The target was a tetratricopeptide repeat protein from Bacteroidota.

Target sequence: MKSSIQILALTALQLMFIHSFAQDWQYYDSLSVQNQLNNEWDAAIENAEKALQLVEEKFGVNDTTYANACYVLGLIYRKIGDYKLAKEYYSKTKVIRENLLGKENHSYAEICNGLALLN

Starting minibinder sequence: SEEEEKSLKEQLKAAYKGLGAVYENGMKLAESGEATPETVKKAEELFEKYSAEIASLRDQLAAVRAAQ

The two are predicted to dock like this:
């Protein structure tokens, strides 16, 4: 029989593990990719939006990780044919990448090419 | 090139699959009561490994796309 201290330690470790994952934007990012691979587009959007929310809370909107989360949503909407929302998220991505990385950066060029393909 | 972009996409897909597996295994261990400090530490190490790999692959992919 495990001691009361051992049981409490195991329970605390389980809660830390679950709590850490539930607050991790990368968890929802990975779920969104899995949804996309399985053609589960509603779930992909829901998880990508949760990832974006957590990234904003952790890093703010003036951050390349936030821009990347916007880009992911833009890619999803483009894939399902919602080009209005795809352009909206790509435009957010472009502004942030321009401000933080500059017009000579390849990530800025990537989003410019993506916007061009939507038009 | 198109071949280079395709290769980077496949590597990125594999890295995301690896990251997903870290979460799935960790949650399974936690739910079964089999999580230990060692398994948590290993999960954190794998998480950091895949996260860094994903960031690097996304940057490389952006560079390939920009060159086209």
């Amino acid at each position: 029989m495990k001691s009361s201290i051992q049981i409490l330690a195991l329970t605390a470790l389980q809660l830390m593990f679950i709590h850490s994952f539930a607050q991790d934007w990368q968890y929802y990012d990975s779920l969104s990719v899995q949804n996309q691979l399985n053609n589960e587009w509603d779930a992909a959007i829901e998880n990508a939006e949760k990832a974006l929310q957590l990234v904003e809370e952790k890093f703010g909107v003036n951050d390349t990780t936030y821009a990347n989360a916007c880009y992911v949503l833009g890619l999803i909407y483009r894939k399902i044919g919602d080009y209005k929302l795809a352009k909206e998220y790509y435009s957010k991505t472009k502004v942030i990448r321009e401000n933080l990385l500059g017009k000579e950066n390849h990530s800025y060029a990537e989003i410019c090419n993506g916007l061009a393909l939507l038009n | 090139s198109e071949e280079e972009e395709k290769s980077l996409k496949e590597q990125l897909k594999a890295a995301y699959k690896g990251l997903g597996a870290v979460y799935e295994n960790g949650m399974k261990l936690a739910e079964s009561g089999e999580a230990t400090p060692e398994t948590v530490k290993k999960a954190e190490e794998l998480f950091e490994k895949y996260s860094a790999e994903i960031a690097s692959l996304r940057d490389q992919l952006a560079a390939v796309r920009a060159a086209q």

No experiments stand behind these structures or binding outcomes; all are computed predictions.

## Step 1: Ala30

The replacement p.Ala30Asp in the binder was expected to lower affinity for the target. Ala30, on the first helix, had rested against target Ile18, and the variant could not be placed with confidence. A carboxylate was probably a poor neighbour for that hydrocarbon side chain. The starting design remained the incumbent, the best so far.

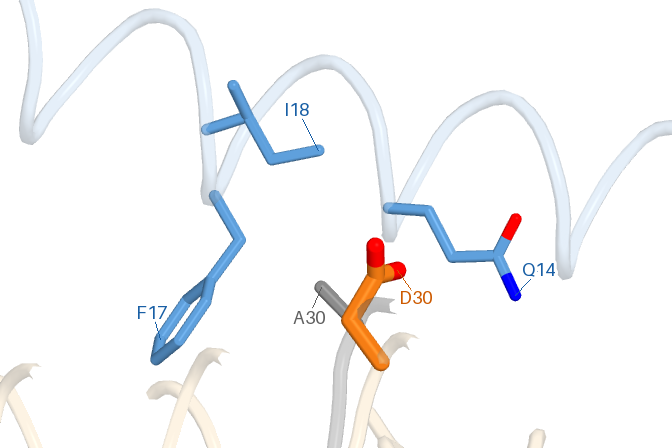
The p.Ala30Asp variant laid onto the earlier pose, with the old side chain gray, the new one orange, and target Gln14, Phe17 and Ile18 blue. The close-ups each come from a single predicted structure, whose polar contacts are dashed; the discussion ignores those that don't recur across predictions.

## Step 2: Pro37

For p.Pro37Ser, predicted affinity came out about flat. Pro37, on the binder's second helix, had touched target Leu13. Serine found no lasting partner, and binder Val40 also lost Leu13, which suggested that this packing contributed little. The incumbent kept its proline.

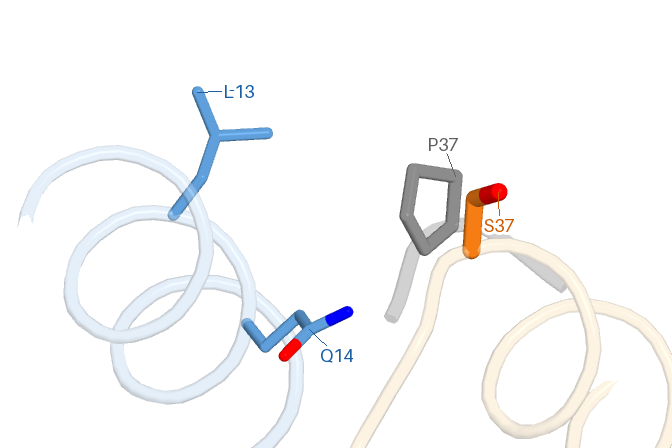
The p.Pro37Ser replacement beside target Leu13 and Gln14.

## Step 3: Lys13 and Ala62

I'd call p.Lys13His/p.Ala62Pro a predicted loser for binding, and it was dropped. Binder Lys13 had lain against target Leu37, and binder Ala62 against target Glu110; the variant had no reliable pose. Proline may have disturbed the second helix, or histidine may have lacked lysine's flexible reach, but the effects could not be separated.

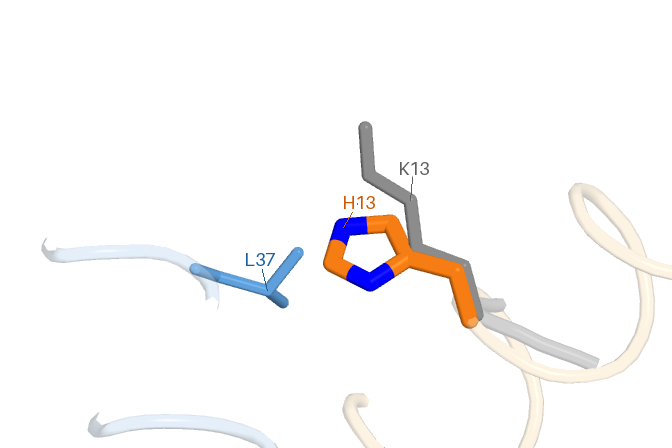
The p.Lys13His replacement laid onto the earlier pose, near target Leu37.

## Step 4: Ala63

Taken alone, p.Ala63Asp was predicted to bind less tightly than the incumbent and was not kept. The alanine, on the second helix, had packed against target His106, and with aspartate the docking became uncertain. Although aspartate can pair with histidine, this spot seemed to prefer a small nonpolar group.

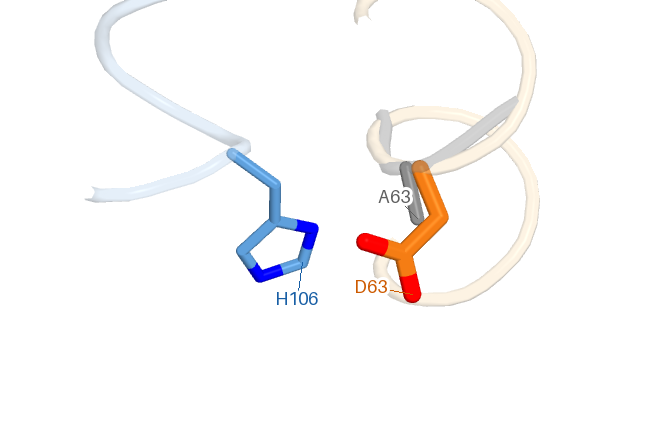
The p.Ala63Asp replacement next to target His106.

## Step 5: Leu19 and Glu34

With p.Leu19Tyr/p.Glu34Lys, the modelled binder appeared to bind more tightly, and it became the incumbent. On the first helix, Leu19 had only grazed target Gln26 and Ser30, whereas the broader tyrosine ring lay against target Gln26 and Tyr27. In the binder's loop, Glu34 had brushed target Gln14, and lysine made no persistent contact. Binder Tyr23 meanwhile lost its hydrogen bonds to target Asp24 and the Tyr27 backbone, and its packing against Gln26. The new ring offered a plausible explanation, though neither replacement was tested alone.

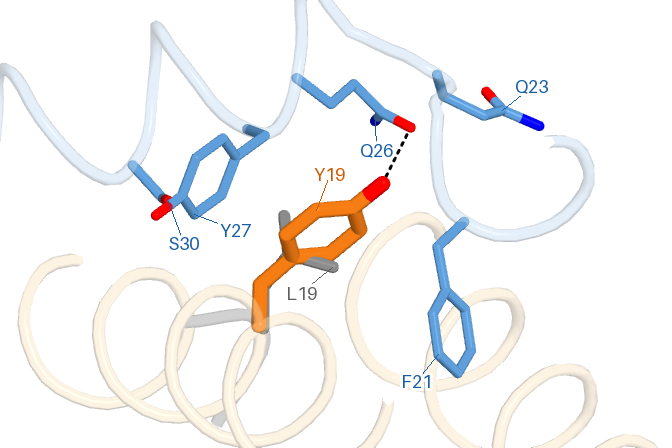
The p.Leu19Tyr replacement among target Phe21, Gln23, Gln26, Tyr27 and Ser30.

## Step 6: Ala62

The replacement p.Ala62Met was expected to lower affinity sharply and was discarded. Alanine's methyl group had fitted against target Glu110, but methionine left no trustworthy pose. Since methionine is comfortable in helices, crowding at the interface seemed likelier than damage to the fold.

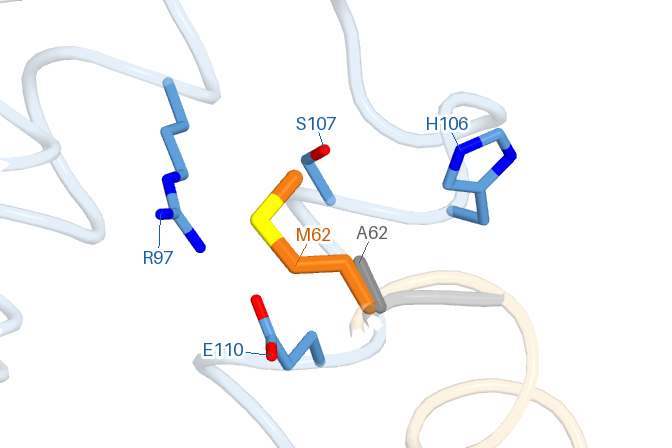
The p.Ala62Met variant laid onto the earlier pose, with target Arg97, His106, Ser107 and Glu110.

## Step 7: Arg65

For p.Arg65Val, predicted affinity went down, and the incumbent stood. Near the end of the second helix, Arg65 had formed a salt bridge with target Glu110 and a hydrogen bond to target Tyr71. Valine preserved the packing against Glu110 and the backbone hydrogen bond to target Asn113, but lost those polar side-chain interactions. That pointed to arginine's charged tip as the useful part.

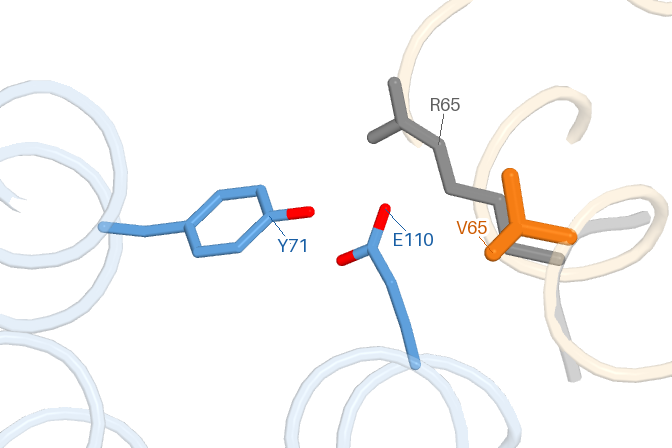
The p.Arg65Val replacement facing target Tyr71 and Glu110.

## Step 8: Arg65

I'd call p.Arg65Tyr a heavy loser for predicted binding, so arginine stayed. The variant could not be docked convincingly, leaving its contacts unknown. Presumably a rigid, neutral ring could not reproduce arginine's pairing with target Glu110 and Tyr71, and its bulk may have added a penalty that valine avoided.

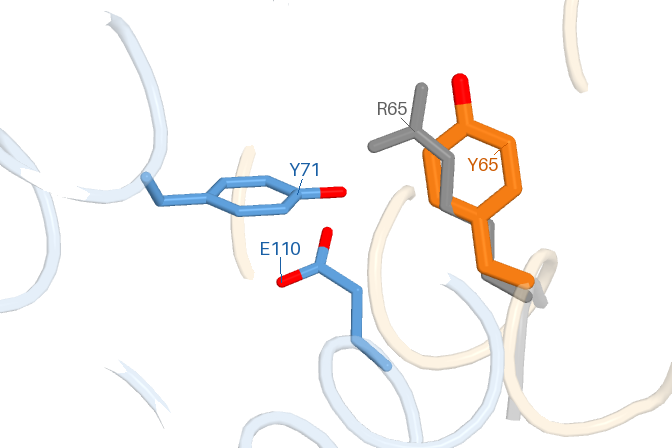
The p.Arg65Tyr replacement facing target Tyr71 and Glu110.

## Step 9: Glu31

On its own, p.Glu31Lys was predicted to bind far more tightly than the incumbent, which it replaced. Glu31, on the first helix, had held no stable contact, while lysine leaned on target Ile18. Its methylene chain probably suited that nonpolar surface, near which aspartate at binder position 30 had fared poorly. Reversing the charge may also have helped, since the packing alone hardly explained so large a gain.

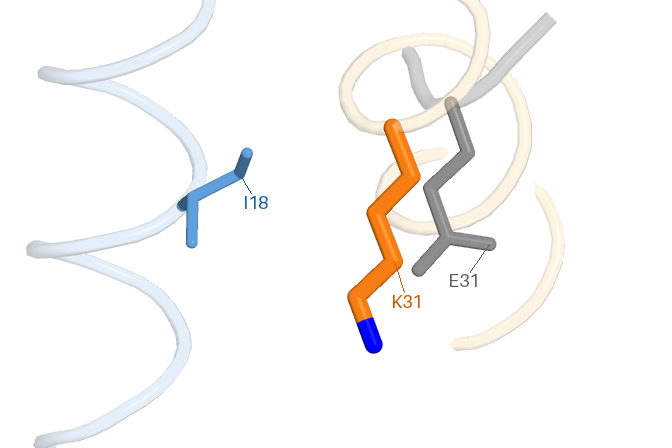
The p.Glu31Lys replacement beside target Ile18.

## Step 10: Tyr19

With p.Tyr19Asn, the binder appeared much weaker in the prediction, and tyrosine was retained. In the incumbent, Tyr19 hydrogen-bonded to target Asp24 and packed against Asp24, Gln26 and Tyr27. Asparagine exchanged all this for a hydrogen bond to target Ser30. Binder Tyr23 regained contacts with target Asp24 and Gln26 but lost its bond to the Phe21 backbone, and binder Glu24 came away from target Tyr27. A short amide apparently could not cover the same surface.

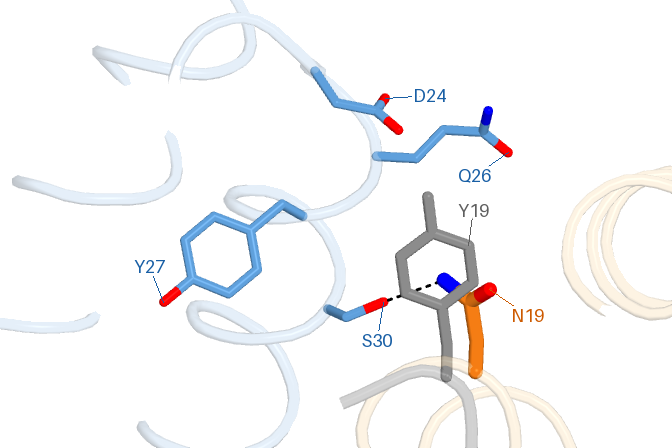
The p.Tyr19Asn replacement with target Asp24, Gln26, Tyr27 and Ser30.

## Step 11: Tyr19 and Ala62

For p.Tyr19Phe/p.Ala62Ser, computed affinity fell steeply, and neither replacement was kept. Phenylalanine, lacking the hydroxyl, lost target Asp24 and Tyr27 and held only Gln26, while binder Tyr23 again lost its bond to the target Phe21 backbone. Serine traded alanine's packing for hydrogen bonds to target Ser107 and Glu110. The missing tyrosine hydroxyl, the cost of stripping water from serine, or both could have been responsible.

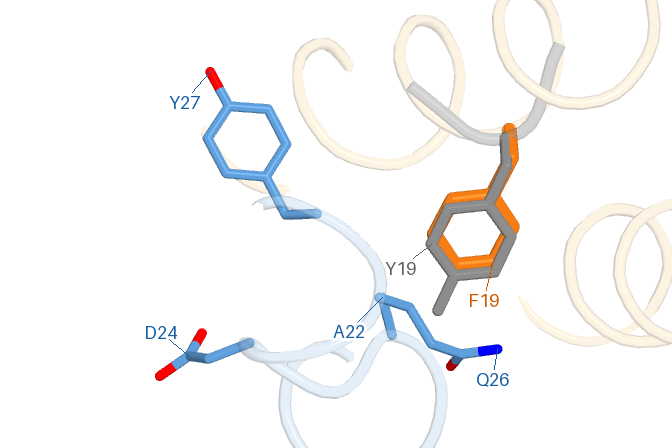
The p.Tyr19Phe replacement with target Ala22, Asp24, Gln26 and Tyr27.

## Step 12: Arg58

The replacement p.Arg58Val was expected to reduce affinity greatly and was rejected. Arg58, on the second helix, had formed a salt bridge with target Asp29, and the variant had no dependable binding mode. Losing that charge pair was a likely cause, perhaps compounded by valine's weaker preference for helices.

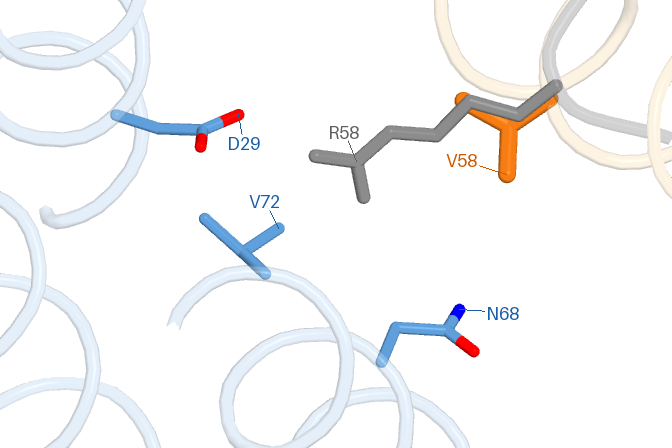
The p.Arg58Val replacement near target Asp29, Asn68 and Val72.

## Step 13: Phe47

I'd call p.Phe47Leu a predicted winner, and it was carried forward. Phe47, on the second helix, had packed against target Phe21, whereas leucine scarcely reached Phe21 and Asp24. The contacts did not explain the gain, though a smaller side chain may have let its neighbours settle better.

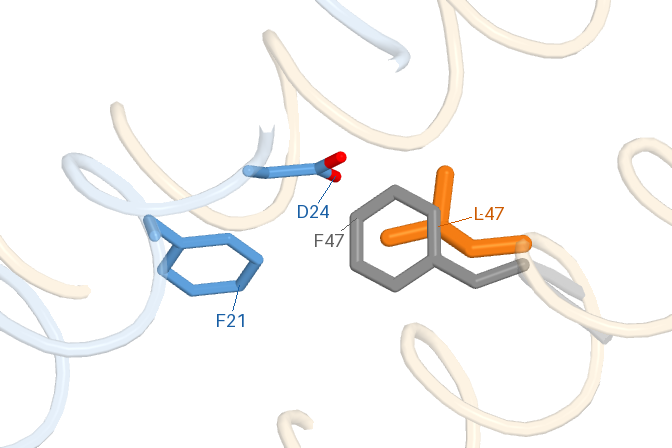
The p.Phe47Leu replacement beside target Phe21 and Asp24.

## Step 14: Gly20

Taken alone, p.Gly20Leu was modelled as binding more tightly and gave a new incumbent. Glycine, on the first helix, had only skimmed target Tyr27 and Ser30; leucine nestled against both, along with Leu31 and Gln34. Filling that space, and perhaps steadying the helix, seemed to outweigh the loss of binder Tyr16's contacts with target Asp29 and binder Glu24's hydrogen bond to target Tyr27.

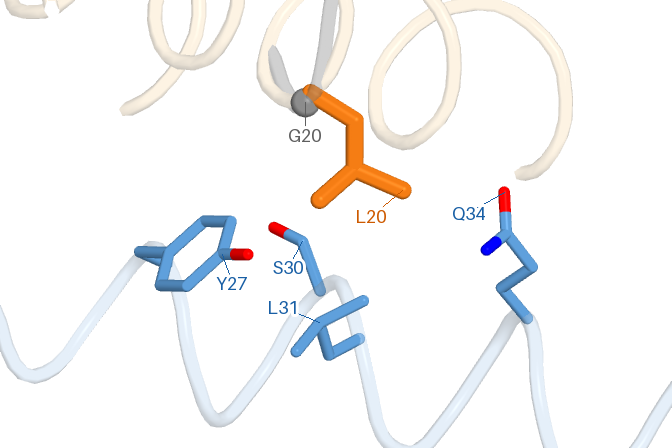
The p.Gly20Leu replacement among target Tyr27, Ser30, Leu31 and Gln34.

## Step 15: Val40 and Leu47

With p.Val40Leu/p.Leu47Phe, the modelled binder appeared to bind far less tightly, and the pair was dropped. On the second helix, Val40 had touched target Phe17, and leucine added Gln14 and Ile18. Binder Leu47 had merely brushed target Asp24, while the restored phenylalanine met Ile18, Phe21 and Ala22. The pose shifted, however. Binder Tyr16 recovered its bond to target Asp29, but binder Tyr19 lost target Asp24, and binder Tyr23 its bond to the target Phe21 backbone. The combined bulk may have levered these tyrosines out of position.

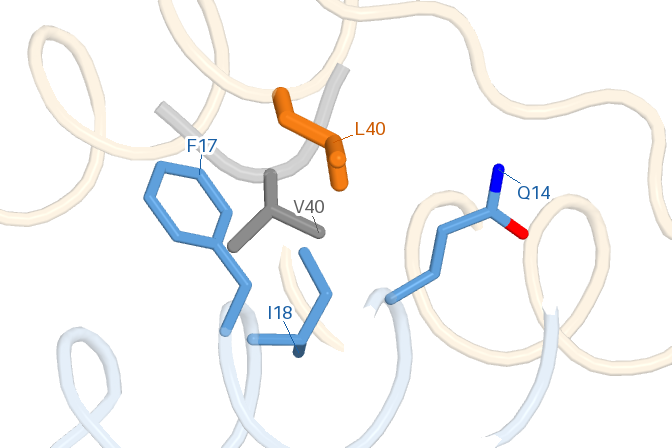
The p.Val40Leu replacement with target Gln14, Phe17 and Ile18.

## Step 16: Tyr23 and Ser51

The pair p.Tyr23Met/p.Ser51Leu was expected to lower affinity, leaving the incumbent in place. Methionine kept tyrosine's packing against target Phe21 and Tyr27, but lost Asp24 and the bond to the Phe21 backbone. Leucine still touched target Gln26, without serine's hydrogen bond. Contacts also rearranged around binder Tyr16, Tyr19, Met27 and Ala30, with Tyr19 no longer packing against target Asp24 or Tyr27. Lost polar contacts may have mattered, but neither replacement could be blamed alone.

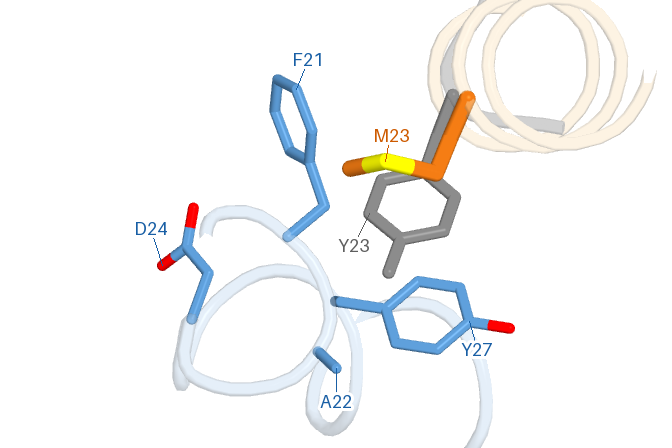
The p.Tyr23Met replacement with target Phe21, Ala22, Asp24 and Tyr27.

## Step 17: Ser51

For p.Ser51Gly, predicted affinity stayed roughly level, and the incumbent kept serine. On the second helix, glycine gave up the hydrogen bond and nearly all contact with target Gln26. That bond therefore seemed dispensable, suggesting that the previous step had suffered from losing binder Tyr23 or from leucine's bulk.

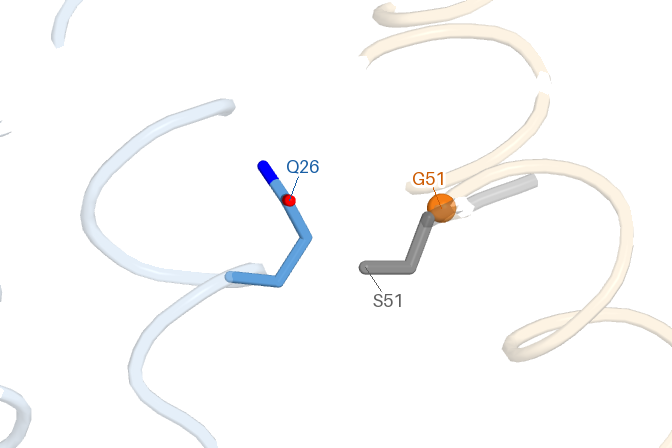
The p.Ser51Gly replacement next to target Gln26.

## What the predictions favored

The best design came from step 14 and carried p.Leu19Tyr/p.Gly20Leu/p.Glu31Lys/p.Glu34Lys/p.Phe47Leu. It was predicted to bind far better than the start, with a confidently modelled interface.

Final sequence: SEEEEKSLKEQLKAAYKGYLAVYENGMKLAKSGKATPETVKKAEELLEKYSAEIASLRDQLAAVRAAQ

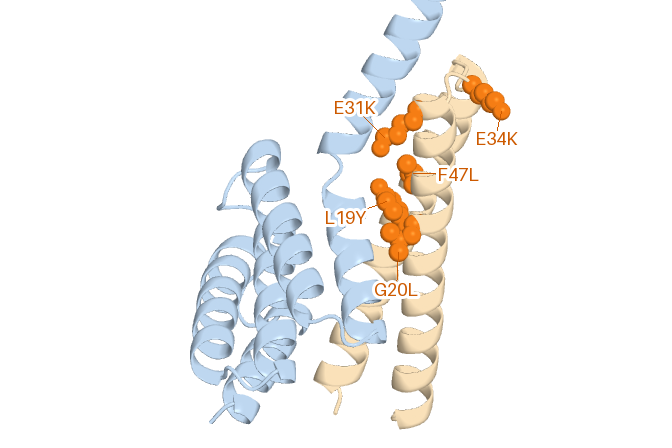
The final complex, with the target pale blue, the binder pale orange and the side chains that differ from the start as orange spheres.

On the binder's first helix, the predictions favored covering the surface around target Tyr27. That meant tyrosine at 19, with a ring for packing and a hydroxyl for target Asp24, leucine at 20, and probably tyrosine at 23. Beside target Ile18, they favored alanine at binder position 30 and lysine at 31 over acidic residues. The contribution of binder Lys34 remained unresolved.

On the second helix, they favored arginines at 58 and 65, which could pair with target Asp29 and Glu110, although only the latter bridge appeared in the final model. Alanines at 62 and 63 suited the close approach to target Glu110 and His106, and leucine was preferred to phenylalanine at 47. Binder Pro37 tolerated serine, and Ser51 tolerated glycine. The changes to avoid were acids at binder positions 30, 31 and 63, bulk at 62, enlarging 40 and 47 together, and giving up Tyr19 or either arginine.